# Fitting a minibinder to aromatic and acidic surfaces on a cyclophilin-like fold

Exposed aromatic rings favor a nonpolar cover, whereas acidic side chains and backbone amides need polar partners to replace the water they lose. This site, on a cyclophilin-like fold protein from an uncultured Cohaesibacter species, posed both demands side by side.

The target sequence: MANETRITLTVRDAVINAVLDDSSTSGDLLSRLPLTLDLQGYEFDFCGVMPVALAYDESEATVGWKDGDIAFGPGANWFTILYGGQEQSGSSGPLVKFGRITDPLSRLDQLPRSISVTINRAD

The starting binder, 69 residues long: SDTEYSLIMYEALKKEGYKLSSRAFYMFMQFVLERVSEEELERMSDEELRELARRLYREYLEEEAREAQ

Here is the predicted structure of the unmutated complex.
Amino acid sequence: MANETRITLTVRDAVINAVLDDSSTSGDLLSRLPLTLDLQGYEFDFCGVMPVALAYDESEATVGWKDGDIAFGPGANWFTILYGGQEQSGSSGPLVKFGRITDPLSRLDQLPRSISVTINRAD
Amino acid sequence: SDTEYSLIMYEALKKEGYKLSSRAFYMFMQFVLERVSEEELERMSDEELRELARRLYREYLEEEAREAQ
Repeated sequence: MANETRITLTVRDAVINAVLDDSSTSGDLLSRLPLTLDLQGYEFDFCGVMPVALAYDESEATVGWKDGDIAFGPGANWFTILYGGQEQSGSSGPLVKFGRITDPLSRLDQLPRSISVTINRAD
Repeated sequence: SDTEYSLIMYEALKKEGYKLSSRAFYMFMQFVLERVSEEELERMSDEELRELARRLYREYLEEEAREAQ
């Protein structure tokens, strides 16, 4: 049973819709909203460093992603939006996938390389 | 500061056709910092940084290939 929580990712005037699952990682992020993060764009993701580590179950840090995933990278405290490269994701290190973008991913292609993203609940 | 030299180096590799995730680039930058101090990177010109990125990334891939055997 998926109790997904709707969130928005706002970059200047653009509002990108997403959902978080009901994991402990999602609950932790939700407790910190609204949150603004600086993200840098790479070939397959926008990524930045969380100011604090998110809670996670170690078993949920797994290799591989699907395009659209929102994930946390333990250790370095990465917050990342994975918009490409799922076919090559099996050779990357583990991430905790706890959400996903629900708008077309092409909207992320239109963003500049360095962005400031405000994350908030949609409701 | 750190972000500026990193962005120049990333863009040089992208221009060479390399397709790097955030993690792949992070691991490469750790390889770089083992060999060149942050202070040295901050003093380099853009072109010096681009040349460094191209050279060190080839070395990094060679080391990765040896370790993956």

All structures and shifts in binding came from computation, and none was checked by experiment.

The binder initially presented two helices and their connecting loop. The first helix lay near target Tyr42, Glu43 and Arg113, the loop ran past target Glu43, and the second helix reached target Tyr42, Asp45, Cys47, Trp78 and Gly93. Each mutant was made from, and compared with, the best binder so far, called the reference.

## Mutant 1

Changing Lys19 to Arg, Ser22 to Phe and Arg23 to Ile gave a far poorer predicted binder. Lys19 had formed a salt bridge with target Glu43, Ser22 had hydrogen-bonded to target Asp45, and Arg23 had bonded to the target backbone at Gly93 and Pro94. The mutant could not be placed reliably. Neither Phe nor Ile has a hydrogen-bonding side chain, a plausible cost, but no substitution was isolated.

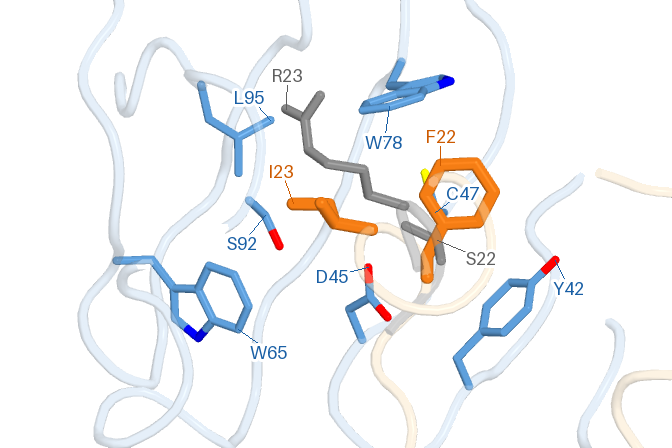
Arg23 to Ile and Ser22 to Phe, with old side chains in gray, new ones in orange, and target residues including Asp45 and Trp78 in blue. In every panel, a dashed line is a polar contact in that particular model; the text goes by what most predictions agree on, which may be fewer bonds.

## Mutant 2

With Lys14 to Arg, Lys15 to Arg and Tyr26 to Glu, predicted affinity fell. Lys14 had sat near the like charge of target Arg113, and neither new arginine found a lasting partner. Glu26 still touched target Trp78, although a carboxylate probably suited that ring less well than tyrosine had. Binder Glu11 also lost its salt bridge to target Arg113.

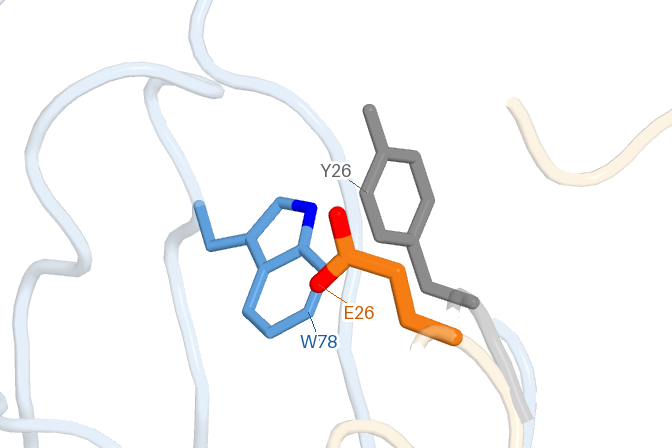
Tyr26 to Glu beside target Trp78.

## Mutant 3

Together, Lys14 to Arg, Ser22 to Asp and Tyr26 to Lys were expected to hurt binding severely. No dependable complex emerged. Judging from the reference, Asp22 would have faced target Asp45 with a negative charge in place of a hydrogen-bond donor, while Lys26 would have removed an aromatic partner from target Trp78.

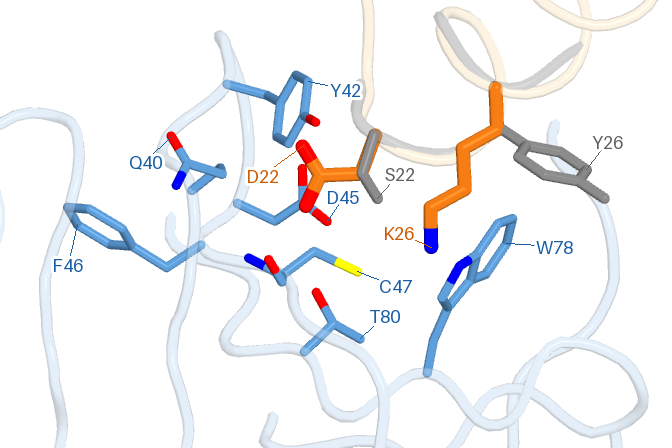
Ser22 to Asp and Tyr26 to Lys, overlaid on the reference pose near target Asp45 and Trp78.

## Mutant 4

The lone substitution Leu20 to Glu made predicted affinity fall sharply. In the reference, Leu20 and target Glu43 shared a hydrogen bond between their backbones, and the mutant had no well-defined position. Glutamate retains the same backbone groups, so the effect was presumably indirect, through repulsion from target Glu43 or a changed loop shape.

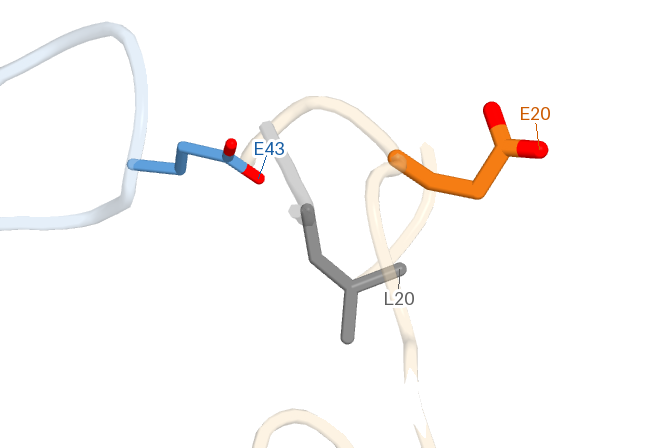
Leu20 to Glu beside target Glu43.

## Mutant 5

The mutant carrying Glu11 to Tyr, Phe25 to Leu and Tyr26 to His was predicted to bind more tightly, and it became the reference. Position 11 gave up its salt bridge to target Arg113, the tyrosine only grazing that residue and target Gln40 and Gly41. Leu25 maintained the contact with target Tyr42, as His26 did with target Trp78.

New contacts appeared elsewhere: binder Leu7 met target Tyr42, binder Lys14 formed a salt bridge with target Glu43, and binder Lys19 rested against target Phe44. The interface may have settled into a better fit, though no single substitution could be credited.

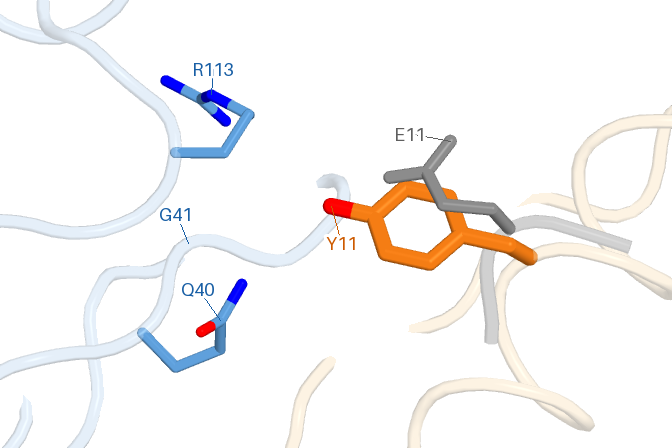
Glu11 to Tyr near target Gln40, Gly41 and Arg113.

## Mutant 6

Combining Lys19 to Tyr, Ser21 to Thr and Leu25 to Ile produced a much poorer predicted binder than the new reference. Lys19 had lain along target Glu43 and Phe44, Ser21 against target Phe44 and Trp65, and Leu25 against target Tyr42. The mutant's placement was uncertain, but the lost positive charge or the added branching near the backbone could have disturbed that fit.

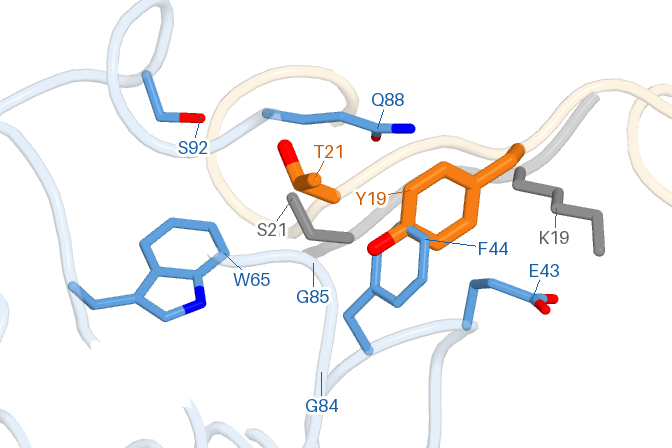
Lys19 to Tyr and Ser21 to Thr, overlaid on the reference pose near target Glu43, Phe44 and Trp65.

## Mutant 7

Predicted affinity fell steeply with Leu7 to Asn, Lys14 to Tyr and Lys19 to Ile. Leu7 had touched target Gln40 and Tyr42, and both lysines had engaged target Glu43. No convincing arrangement remained, perhaps because a nonpolar contact and the positive charges around that acid were removed together.

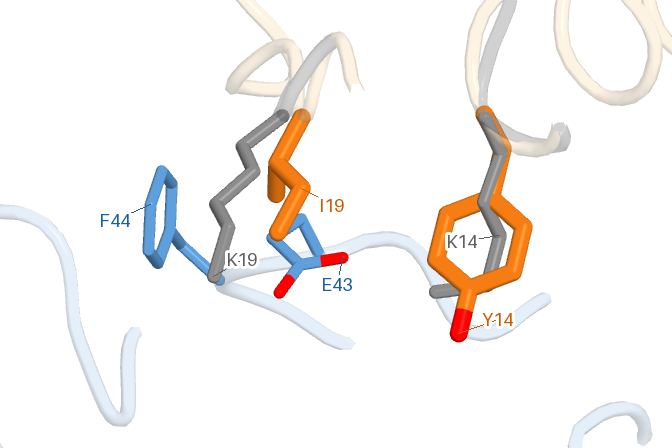
Lys19 to Ile and Lys14 to Tyr, superimposed on the reference pose beside target Glu43 and Phe44.

## Mutant 8

With Tyr11 to Gln, Ser22 to Phe and Met27 to Asn, the design was predicted to bind far more weakly. Tyr11 had made only glancing contacts and Met27 had touched target Ser92, whereas Ser22 had nestled among target Tyr42, Asp45 and Cys47. A bulky ring there seemed the likeliest problem, although there was no trustworthy model of the complex to inspect.

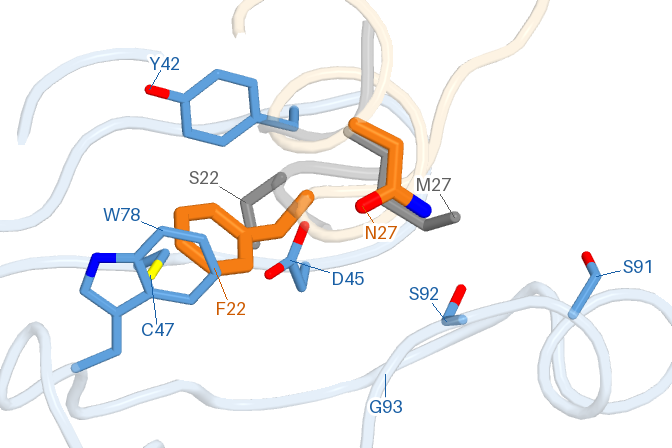
Ser22 to Phe and Met27 to Asn, overlaid on the reference pose near target Tyr42, Asp45, Cys47 and Ser92.

## Mutant 9

The substitutions Lys19 to Trp, Ser22 to Met and Arg23 to Met were expected to hurt greatly. They removed the charge beside target Glu43, the hydroxyl beside target Asp45, and an arginine that now lay against target Ser92, Gly93 and Leu95. The binding geometry became uncertain, suggesting that extra nonpolar surface could not make up for those losses.

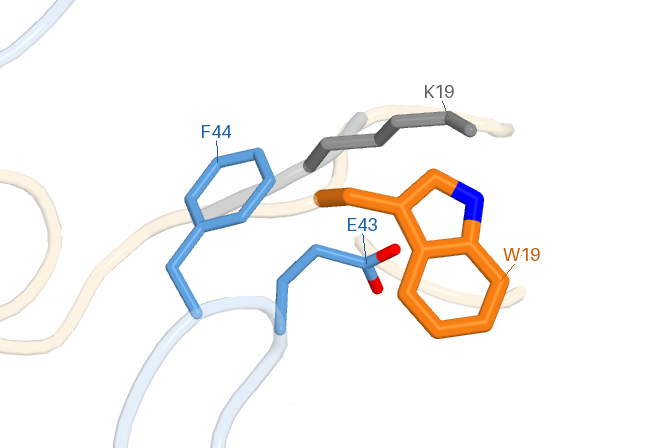
Lys19 to Trp, superimposed on the reference pose beside target Glu43 and Phe44.

## Mutant 10

Ser21 to Val, by itself, gave a far poorer predicted binder. The serine had sat against target Phe44 and Trp65, between binder residues 20 and 22, whose backbones both hydrogen-bonded to the target. Valine might seem suited to aromatic neighbors, yet the mutant found no reliable placement. Its branched side chain may have crowded this junction, or the hydroxyl may have helped stabilize the start of the second helix.

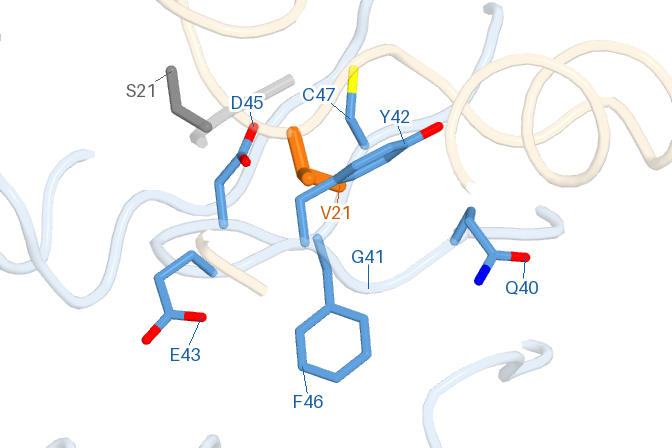
Ser21 to Val, overlaid on the reference pose with target Tyr42, Glu43 and Asp45.

## Mutant 11

Leu7 to Glu, Tyr10 to Ser and Lys19 to His brought a large fall in predicted affinity. Leu7 and Tyr10 had both covered target Tyr42, Tyr10 had hydrogen-bonded to the backbone of target Glu43, and Lys19 had touched target Glu43 and Phe44. The new contacts could not be established, but an acid and a short serine would probably have covered the target's tyrosine poorly.

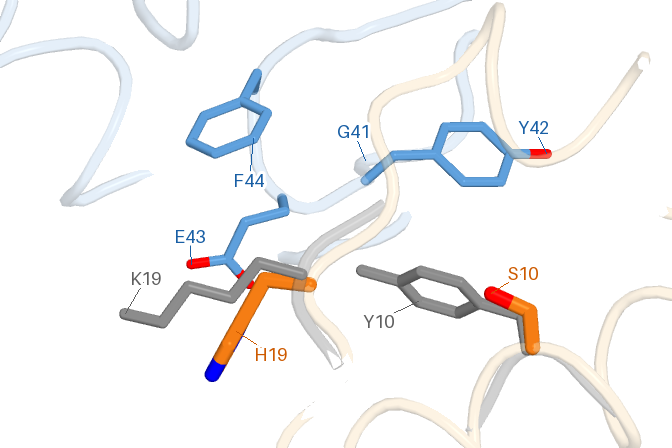
Lys19 to His and Tyr10 to Ser, set on the reference pose near target Tyr42, Glu43 and Phe44.

## Mutant 12

A mutant with Asp2 to Glu, Lys14 to Tyr and Arg23 to Ser was predicted to bind much more weakly. At stake were Asp2's hydrogen bond to target Tyr42, Lys14's salt bridge to target Glu43, and Arg23's contacts with target Ser92, Gly93 and Leu95. No clear complex resulted, and the effects could not be separated.

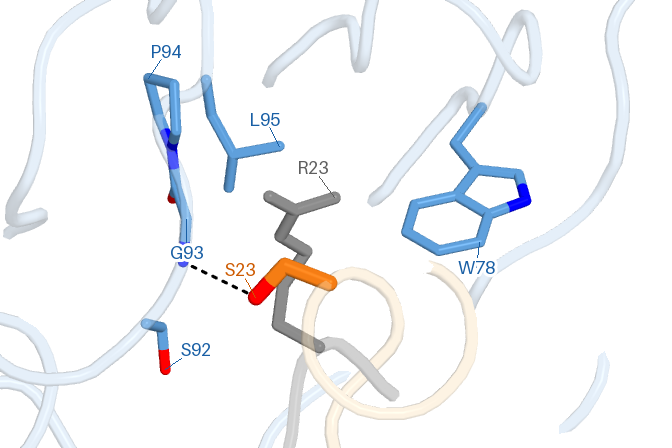
Arg23 to Ser near target Trp78, Ser92, Gly93 and Leu95.

## Mutant 13

Leu25 to Tyr was expected to hurt binding. The tyrosine still touched target Tyr42, but binder Leu7 lost its contacts with target Gln40 and Tyr42. The larger side chain may have kept its own contact at the expense of the first helix's fit.

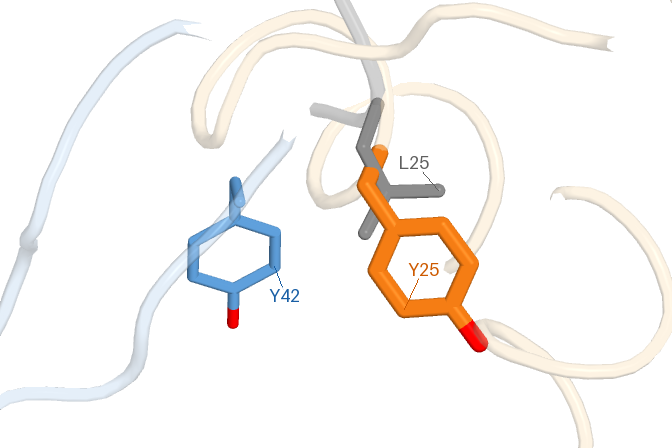
Leu25 to Tyr beside target Tyr42.

## Mutant 14

With Lys14 to Tyr alone, predicted affinity fell sharply. A neutral ring could not replace the salt bridge to target Glu43, which plausibly explained why the binder no longer settled into a definite position. This substitution could also have been enough to account for mutants 7 and 12, leaving their other substitutions hard to judge.

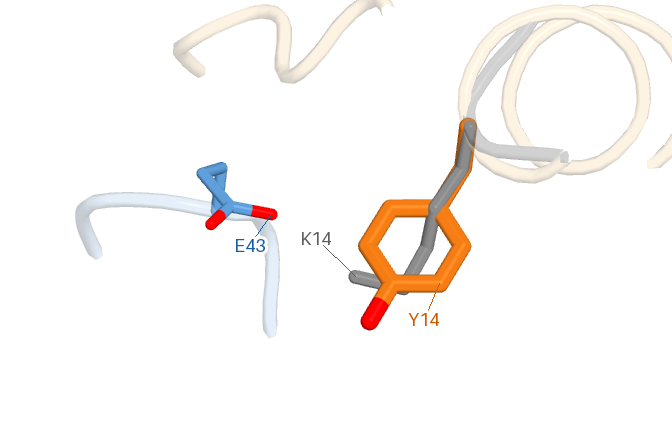
Lys14 to Tyr, overlaid on the reference pose beside target Glu43.

## Mutant 15

Changing Tyr10 to Val yielded a much poorer predicted binder. Tyrosine had served two purposes, lying against target Tyr42 and hydrogen-bonding to the backbone of target Glu43. Valine lacks both its reach and its hydroxyl, and either loss might explain the absence of a credible bound arrangement.

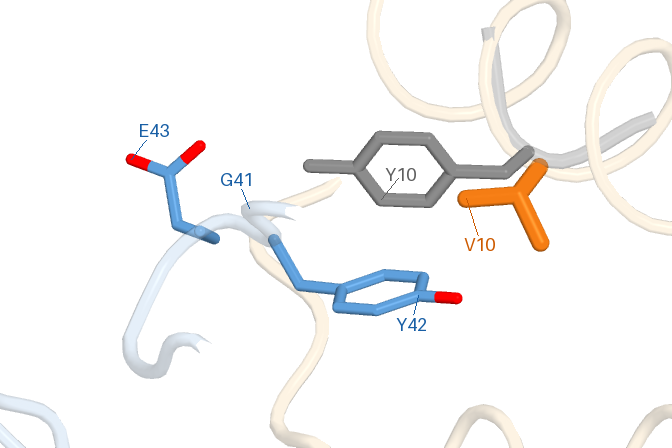
Tyr10 to Val, superimposed on the reference pose near target Gly41, Tyr42 and Glu43.

## Mutant 16

Asp2 to Tyr, Leu20 to Lys and His26 to Phe were together expected to hurt severely. The original residues had contacted target Tyr42, Glu43 and Trp78, respectively, and the mutant's contacts could not be assigned. Phenylalanine is ordinarily a reasonable partner for tryptophan, so the trouble may have lain elsewhere, perhaps in replacing Leu20 again.

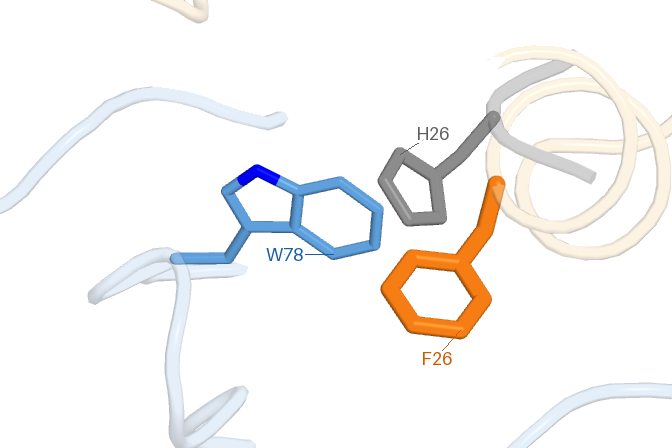
His26 to Phe beside target Trp78.

## Mutant 17

With Arg23 to Leu, predicted affinity rose, and this mutant became the reference. Arginine had touched target Ser92, Gly93 and Leu95, and leucine exchanged the Gly93 contact for one with target Trp78. A compact hydrocarbon probably suited the surface formed by the target's tryptophan and leucine better than a long, charged side chain did.

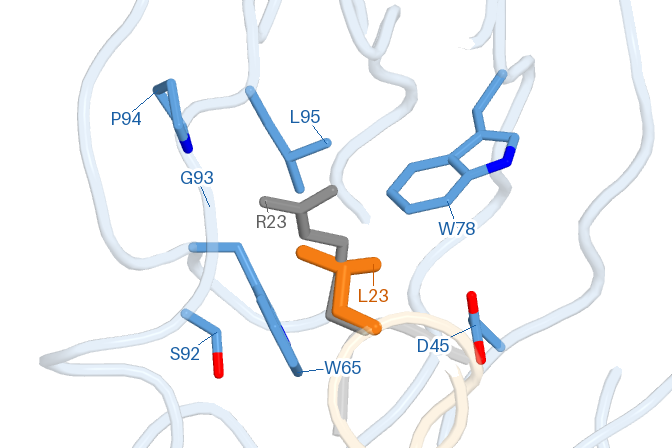
Arg23 to Leu among target Trp78, Ser92, Gly93 and Leu95.

## Mutant 18

The design with Leu7 to Ile, Leu23 to Asn and His26 to Ile was predicted to bind far more weakly. Ile7 kept target Gln40 but lost target Tyr42, and Asn23 kept target Ser92 but lost target Trp78 and Leu95. Ile26 still met target Trp78. Thinner coverage of both aromatic patches was a likely cause, with each substitution's share unknown.

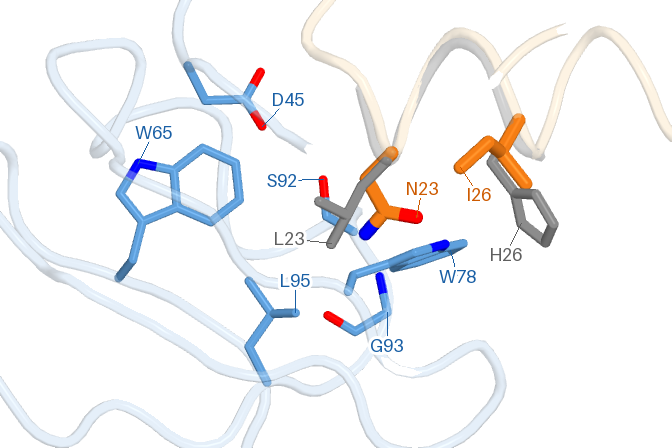
Leu23 to Asn and His26 to Ile near target Trp78, Ser92 and Leu95.

## Mutant 19

Leu7 to Arg, Ser22 to Phe and Leu23 to Arg made a far poorer predicted binder. Charges replaced the leucines that had covered target Tyr42 and Trp78, and a ring replaced the hydroxyl beside target Asp45. The complex could not be modelled with confidence. Reversing mutant 17 probably contributed, as may crowding at binder position 22.

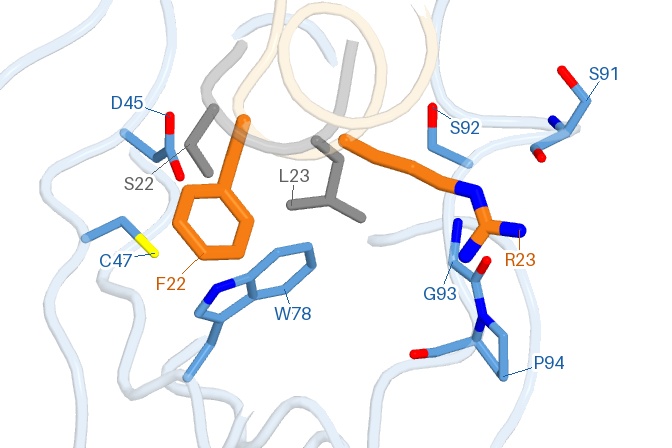
Ser22 to Phe and Leu23 to Arg, overlaid on the reference pose near target Asp45, Cys47 and Trp78.

## What the predictions favored

The best design overall was mutant 17: SDTEYSLIMYYALKKEGYKLSSLALHMFMQFVLERVSEEELERMSDEELRELARRLYREYLEEEAREAQ

It carried Glu11 to Tyr, Arg23 to Leu, Phe25 to Leu and Tyr26 to His, and was predicted to bind far more tightly than the starting design.

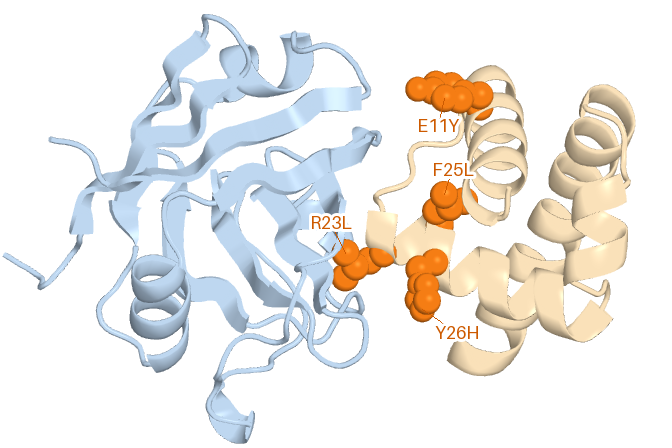
The final complex, with the target in pale blue, the binder in pale orange, and side chains that differ from the start as orange spheres.

Around target Glu43 and Asp45, the predictions favored well-placed polar partners: a positive lysine at binder position 14, a tyrosine at 10 offering both ring and hydroxyl, and a loop retaining Leu20 and the small Ser21. Single substitutions supported each of these. Binder Lys19, salt-bridged to target Glu43 in the final model, and Ser22, hydrogen-bonded to target Asp45, also appeared worth keeping, though they were only replaced alongside other residues.

Over the aromatic patches, the predictions favored moderately sized side chains: binder Leu7 and Leu25 against target Tyr42, and binder Leu23 and His26 against target Trp78. Only Leu23 was isolated as a gain. They argued against an acid at binder position 20, valine at 10 or 21, and tyrosine at 14 or 25, and less directly against bulk or negative charge at 22 and polar replacements for the leucines at 7 and 23.